# Substitutions in a nanobody against a helix-turn-helix regulator

The target was a helix-turn-helix transcriptional regulator from Hyphomicrobiales.

Target sequence: MINGPQLRSARAWLNLSQDQVAEITGVAKRTIARIEAEATVPHERTLRDIQAALEALGVEFIVEGGVGTGIRIVKNPDR

Starting nanobody, numbered sequentially along the chain: QVQLVESGGGLVQAGGSLRLSCTASGYLLRGYTVAWYRQAPGKERELVAAIDTGGSTDYADSVKGRFTISRDNTKNTVSLQMDSLKPEDTAVYYCNAELKKQKGYSSINFWGQGTQVTVSS

This is the structural model for those sequences.
Amino acid sequence: MINGPQLRSARAWLNLSQDQVAEITGVAKRTIARIEAEATVPHERTLRDIQAALEALGVEFIVEGGVGTGIRIVKNPDR
Amino acid sequence: QVQLVESGGGLVQAGGSLRLSCTASGYLLRGYTVAWYRQAPGKERELVAAIDTGGSTDYADSVKGRFTISRDNTKNTVSLQMDSLKPEDTAVYYCNAELKKQKGYSSINFWGQGTQVTVSS
Repeated sequence: MINGPQLRSARAWLNLSQDQVAEITGVAKRTIARIEAEATVPHERTLRDIQAALEALGVEFIVEGGVGTGIRIVKNPDR
Repeated sequence: QVQLVESGGGLVQAGGSLRLSCTASGYLLRGYTVAWYRQAPGKERELVAAIDTGGSTDYADSVKGRFTISRDNTKNTVSLQMDSLKPEDTAVYYCNAELKKQKGYSSINFWGQGTQVTVSS
């Protein structure tokens, strides 16, 4: 499952606020913030919902040996 | 590409009714302002109705009193009930979902491929 650093990295790459992520995932902003800070142990369903919402926006989450190690963006960046 | 799905379009006689539905595959619409637009041949796409995340609605003057936009977050749908249809309502109707804008952050929106509504006299 995705981890706090992966969530924070994906959100930053997409240039979304924690409020915006909360809205698209249905997860409270406080929970998003706590996950990113690794201050909570989220339910697996919560992480799946977040992952699915961000994958729909073009994020690929990289997991190696059961550990989240990175992200990849398949959207055309605005540069 | 396009990830919104419209349904409910078709052919109807003037004075009739249709109900359009919009849903998103793999997304929750609850976080998006959802709007219906329409485009007749040779014309610009125009706003028909919108409903924000809090349920507040807005309508084009030409459809007020005849069309009703609603959302059901438990079914992940936004619907447009179209009553008292007129031939001038004939158009392709598009669903648009826009993430609430926040200054300094990305603007994200999605469009459906459209559904044809044809009102015969």

Every structure and outcome here was a computational prediction, with nothing measured in a laboratory.

## L99R

The sequence containing L99R was predicted to bind the target far more loosely than the starting design. In the binder's CDR3, Leu99 had rested against the target's Gln20 and Ile24, whereas the mutant had no reliable pose. A charged group was probably a poor partner for the hydrocarbon side chain of Ile24.

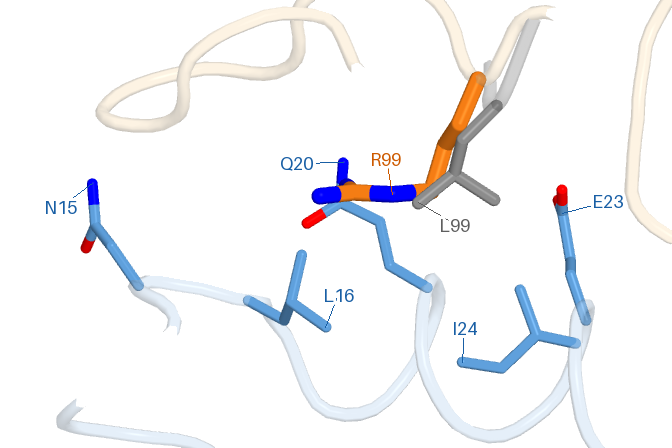
L99R laid onto the earlier pose, with the old side chain gray, the new one orange, and target residues including Gln20 and Ile24 blue. These views use one predicted model apiece and draw its polar contacts as dashes; the text counts only contacts that most of the models share.

## Y32F/K101R

Following Y32F/K101R, the complex showed improved predicted binding, and this mutant became the incumbent. In CDR1, Phe32 lay against the target's Ile24, as tyrosine had. In CDR3, Lys101 had lacked a steady partner, but Arg101 hydrogen-bonded to the backbone of target Leu14 and leaned on Leu16.

The pose also shifted. The binder's Gly26 and Leu28 gained backbone hydrogen bonds to target Ala53 and Ile24, respectively, while its Arg30 and Leu99 lost their earlier packing. Neither substitution could be credited alone.

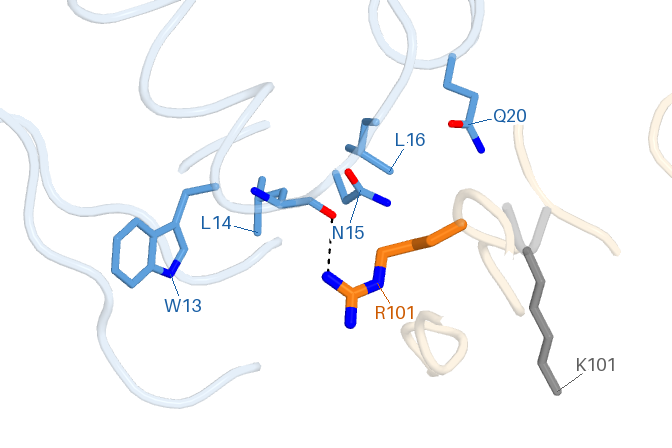
K101R near target Leu14 and Leu16, with the old binder laid onto the new pose.

## R101L

R101L diminished predicted binding, and the incumbent stayed. The binder's Arg101 had touched target Leu14 and Leu16, but with leucine no dependable pose emerged. Leucine is shorter and has no side-chain hydrogen-bond donor, which may explain the loss.

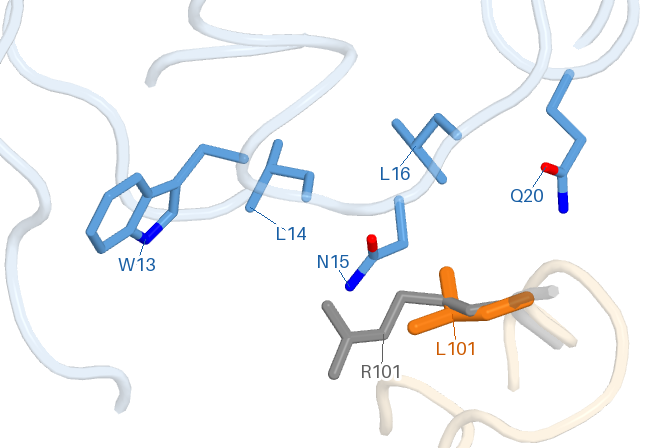
R101L with target Leu14, Asn15 and Leu16.

## F110L

The complex bearing F110L was predicted to be tighter, and this mutant became the incumbent. In CDR3, Phe110 had sat against target Leu57, whereas Leu110 only grazed Ala56 and Leu57. The binder's Phe32 now reached Leu57 as its Ile108 withdrew, and its Arg101 added packing on target Leu14. The smaller side chain may have let its neighbors settle better.

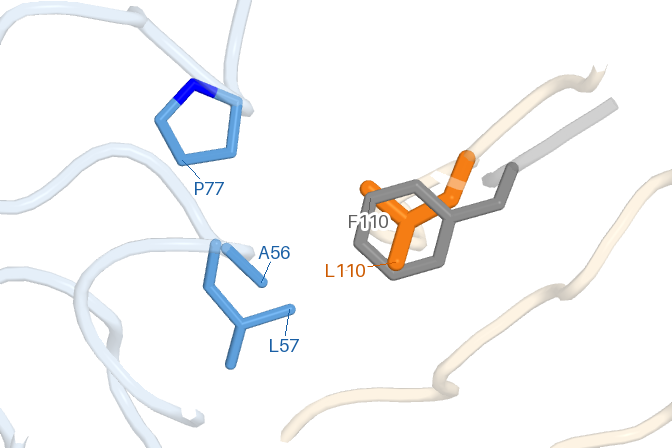
F110L with target Ala56, Leu57 and Pro77.

## L28R/G31F

The predicted change in binding for L28R/G31F was a large decrease. In CDR1, Leu28 had packed against target Ile24 and Thr25 while hydrogen-bonding backbone to backbone with Ile24, and Gly31 had just brushed Glu23 and Ile24. The mutant could not be placed with confidence. A charge at a packing site, a ring where there had been no side chain, or both could have been responsible.

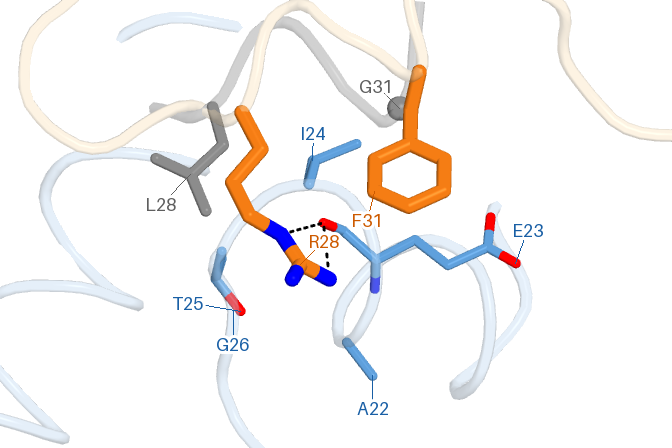
L28R/G31F with target Glu23, Ile24 and Thr25.

## Y27F

Following Y27F, the binder was expected to hold the target about as tightly as the incumbent, which was retained. Both rings, in CDR1, lay against the target's helical Ala53 and Ala56. The tyrosine hydroxyl therefore seemed to contribute little.

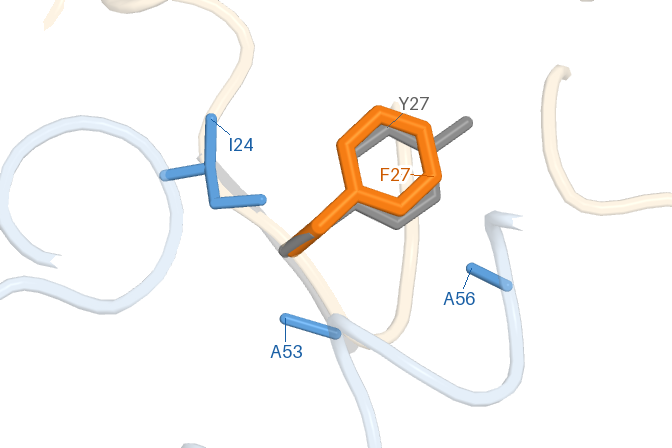
Y27F with target Ile24, Ala53 and Ala56.

## F32L/L110K

The sequence containing F32L/L110K bound far more loosely in the prediction. The binder's Phe32 had covered target Ile24 and Leu57, but Leu32 merely skimmed Ile24. Lys110 made only slight contact with target Leu57 and Asp78. The pose moved, breaking the salt bridge from binder Arg30 to target Glu23, although binder Gln102 gained a hydrogen bond to Ser17. Reduced nonpolar cover and a charge beside Leu57 were both plausible causes.

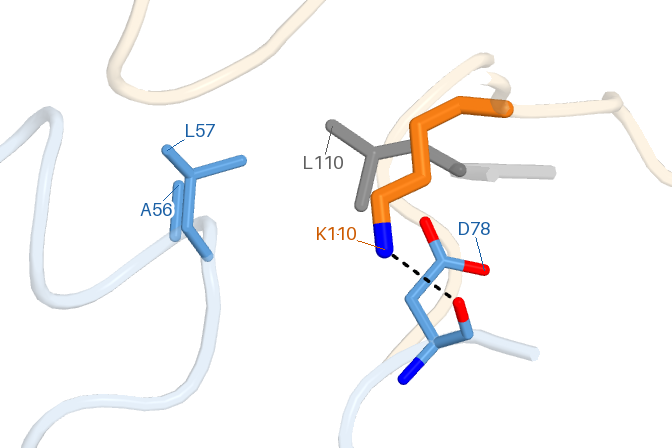
L110K with target Ala56, Leu57 and Asp78.

## Q102I

Following Q102I, the complex showed greatly impaired predicted binding. In CDR3, Gln102 had rested on Asn15 in a target loop, and the mutant found no convincing pose. A branched hydrocarbon probably suited this polar spot less well than a flexible amide.

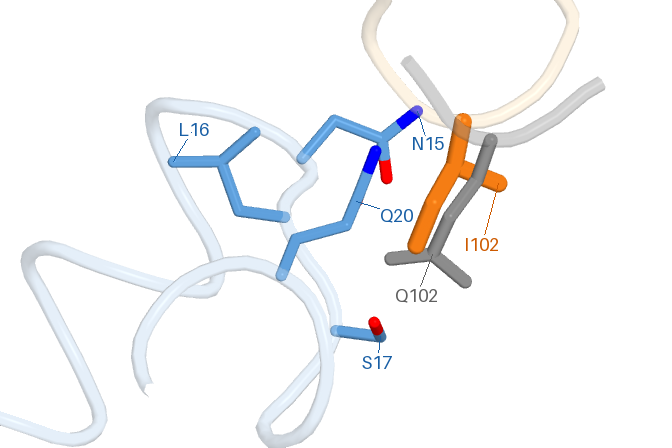
Q102I with target Asn15, Leu16, Ser17 and Gln20.

## R101V/Q102V

R101V/Q102V sharply diminished predicted binding and left the pose uncertain. In the incumbent, Arg101 hydrogen-bonded to the backbone of target Leu14, packed against Leu14, Leu16 and Pro77, and formed a salt bridge with Asp78. Its neighbor Gln102 touched target Asn15. Two short valines offered neither that reach nor that polarity, though their effects could not be separated.

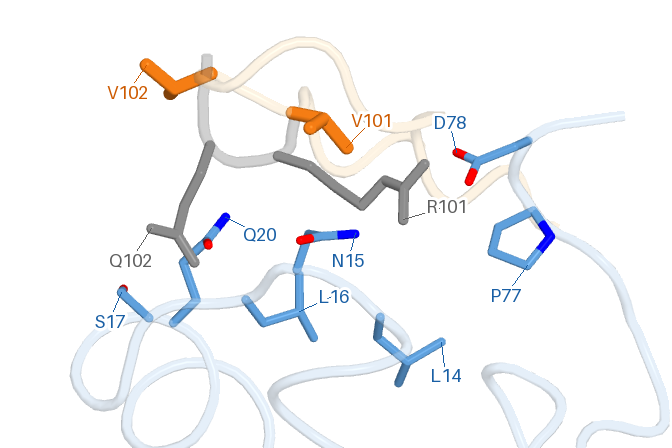
R101V/Q102V laid onto the earlier pose, near target Leu14, Asn15 and Asp78.

## R101M

The complex bearing R101M was predicted to be far looser than with the incumbent, and had no trustworthy pose. Methionine is long and flexible, but cannot reproduce the binder arginine's hydrogen bond to target Leu14 or its salt bridge to Asp78. A long nonpolar chain was apparently not enough.

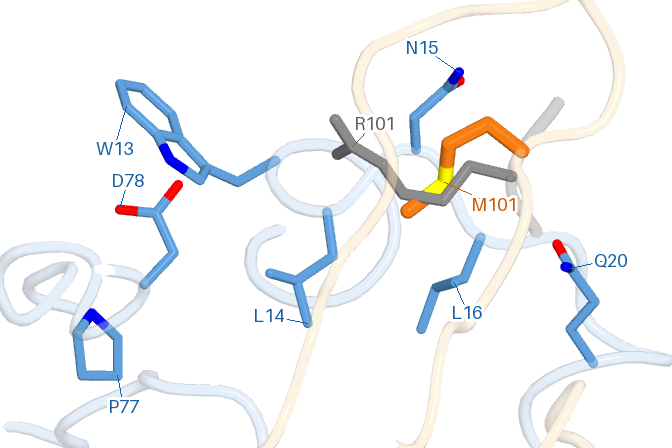
R101M with target Leu14, Leu16, Pro77 and Asp78.

## Y27R

For Y27R, the computed change in binding was a large decrease. The binder's Tyr27 had covered target Ala53 and Ala56, but Arg27 lay against Thr25 instead. The flanking Gly26 and Leu28 lost their backbone hydrogen bonds to the target, and new contacts from binder Val2 and Tyr105 did not compensate. Since phenylalanine had been tolerated, a ring on the two alanines probably helped hold CDR1 in place.

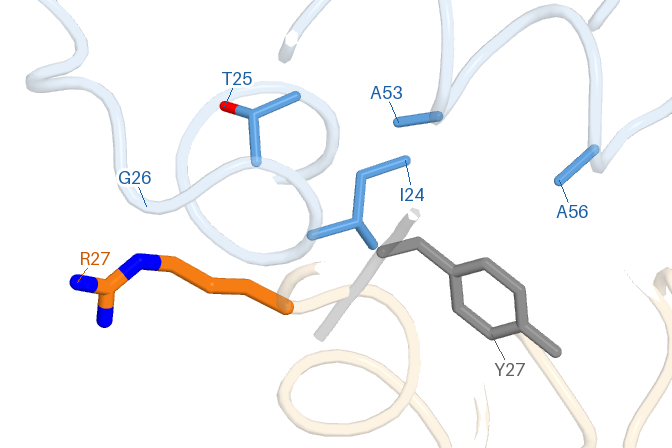
Y27R with target Thr25, Ala53 and Ala56.

## R101L with Leu110 present

Following R101L, now in the incumbent carrying Leu110, the binder was expected to bind far less tightly. Leu101 rested on target Asn15, giving up arginine's contacts with Leu14, Leu16, Pro77 and Asp78. The binder's Ile108 picked up packing on Leu14, which apparently could not replace them.

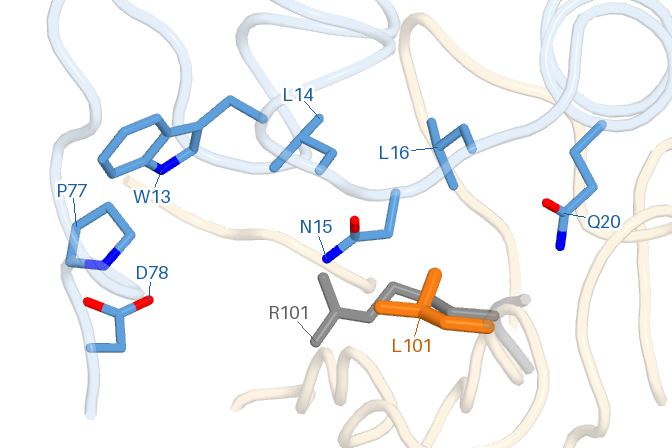
R101L with target Leu14, Asn15, Leu16 and Asp78.

## Q102L

The sequence containing Q102L was predicted to bind much more loosely. The binder's Gln102 had lain against target Asn15, and with leucine no reliable pose remained. Leucine, unlike isoleucine, does not branch next to the backbone, so the loss of the amide was the likelier shared cause.

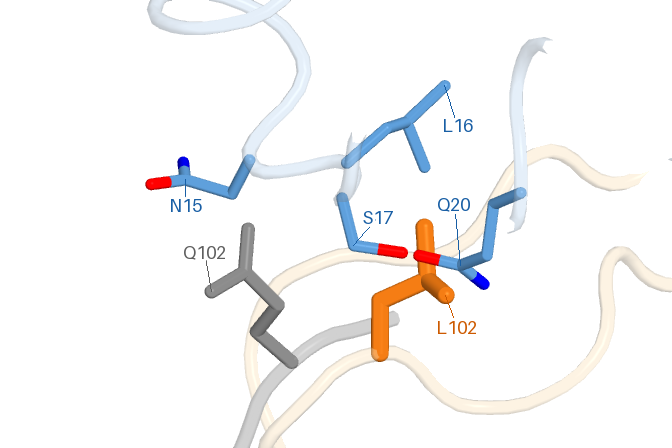
Q102L laid onto the earlier pose, near target Asn15 and Ser17.

## L99I/K103G

Following L99I/K103G, the complex showed improved predicted binding, and this mutant became the incumbent. The binder's Leu99 had by then been touching target Leu16 and Leu57, and Ile99 kept only Leu16. Neither lysine nor glycine at binder position 103 had a steady partner.

Nearby in CDR3, Gln102 gained packing on target Ser17, while Arg101 moved onto Asn15, losing its Leu14 hydrogen bond and Leu16 contact. The contacts did not readily explain the gain. Glycine may have eased the loop's bend, but neither substitution was tested alone.

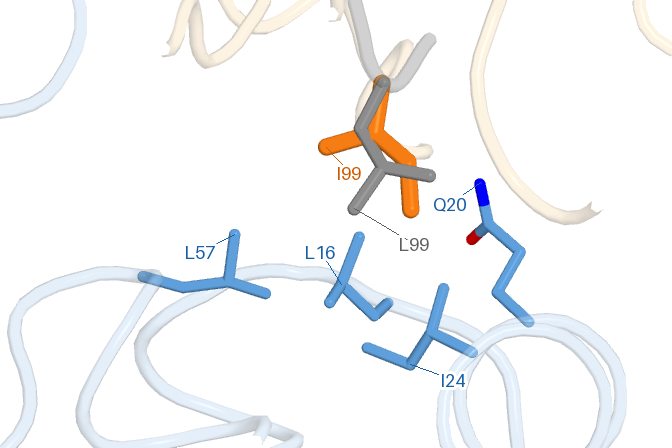
L99I with target Leu16, Gln20, Ile24 and Leu57.

## R30Y/Y105S

R30Y/Y105S greatly diminished predicted binding, leaving no dependable pose. In CDR1, Arg30 had formed a salt bridge with target Glu23 and a hydrogen bond to its backbone. In CDR3, Tyr105 had rested on target Asn15. The mutant removed a complementary charge from one loop and a broad ring from the other, and either could have mattered.

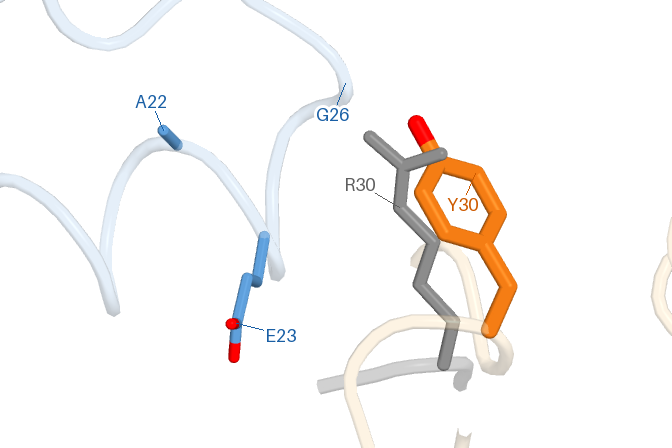
R30Y with target Ala22, Glu23 and Gly26.

## F32Y/R101L

The complex bearing F32Y/R101L was computed to be far looser than with the incumbent. The binder's Tyr32 kept phenylalanine's contacts with target Ile24 and Leu57. Leu101 only brushed target Leu14, Asn15 and Leu16, where arginine had packed against Asn15. Binder Tyr105 and Leu110 lost packing, while Gln102 and Ile108 gained contacts. Earlier mutants cast suspicion on R101L, though a cost from the added hydroxyl could not be excluded.

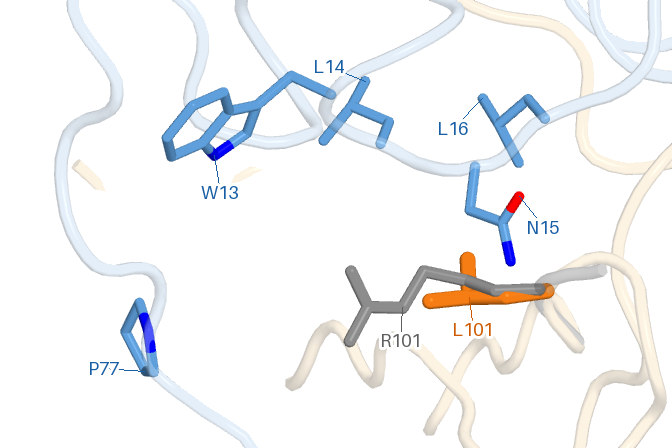
R101L with target Leu14, Asn15 and Leu16.

## S107R

The predicted change in binding for S107R was a large decrease. Neither serine nor arginine at this CDR3 position touched the target steadily, and binder Gln102 even gained a backbone hydrogen bond to target Asn15. The contacts left the loss unexplained.

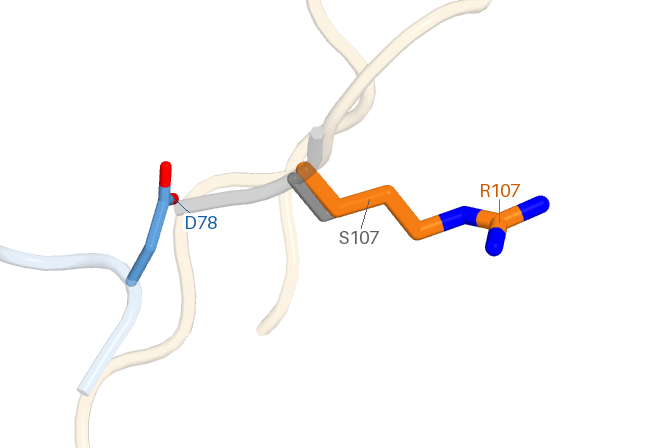
S107R with target Asp78.

## I108A

Following I108A, the binder was expected to bind far less tightly, and its pose became uncertain. In CDR3, Ile108 had made only light contact with target Leu14 and Leu57. Its bulk may have supported the loop or sheltered those leucines in a way alanine could not.

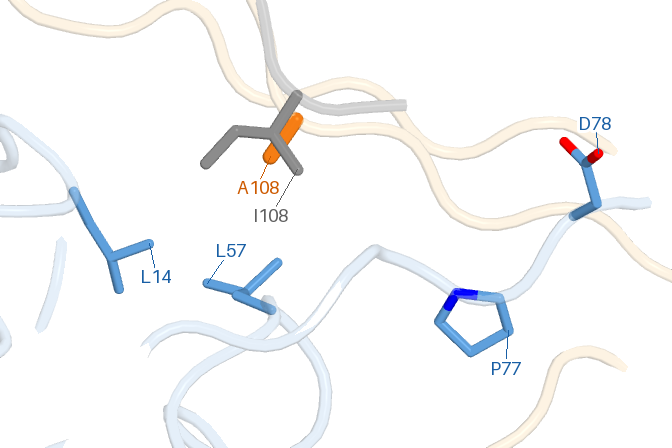
I108A with target Leu14, Leu57, Pro77 and Asp78.

## R30S

The sequence containing R30S bound more loosely in the prediction, and the incumbent stayed. The binder's Ser30 kept a hydrogen bond to the backbone of target Glu23 but lost arginine's salt bridge. This suggested that the charge pairing itself was useful.

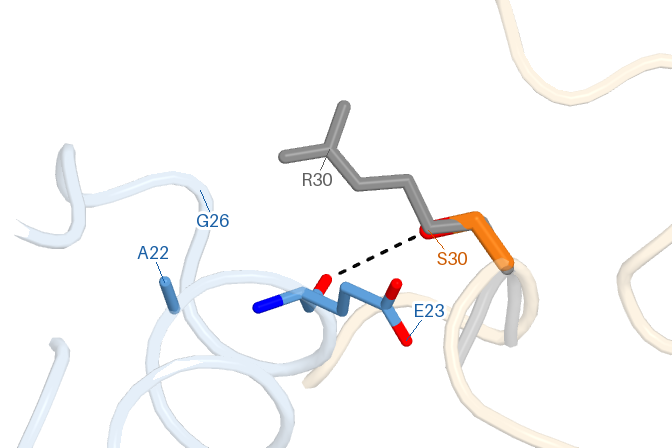
R30S with target Ala22, Glu23 and Gly26.

## The final design and what the target favored

The best design carried Y32F/L99I/K101R/K103G/F110L. Its predicted binding was far better than the starting design's, although its interface was modelled with only moderate confidence.

Final sequence: QVQLVESGGGLVQAGGSLRLSCTASGYLLRGFTVAWYRQAPGKERELVAAIDTGGSTDYADSVKGRFTISRDNTKNTVSLQMDSLKPEDTAVYYCNAEIKRQGGYSSINLWGQGTQVTVSS

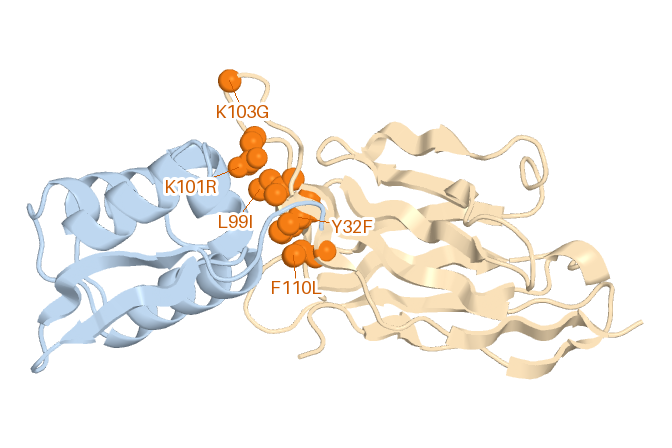
The final complex, with the target pale blue, the binder pale orange, and side chains that differ from the start as orange spheres.

On the target's helices, the predictions favored nonpolar cover: an aromatic ring at binder position 27 over Ala53 and Ala56, Leu28 against Ile24 and Thr25, and Phe32 across Ile24 and Leu57. Backbone hydrogen bonds from binder Gly26 and Leu28 accompanied this packing, and Arg30 supplied a positive charge for target Glu23.

In CDR3, they favored aliphatic side chains at 99 and 108, and leucine over phenylalanine at 110, beside target Leu57. Along the target loop from Asn15 to Ser17, they favored the long, polar Arg101 and Gln102. Binder Tyr105 also lay on Asn15, and the backbone of Lys100 hydrogen-bonded to target Gln20, though neither was tested alone.

The predictions argued against arginine at binder positions 27, 99 and 107, hydrophobic replacements at 101 or 102, shrinking Ile108, and removing the charge at 30.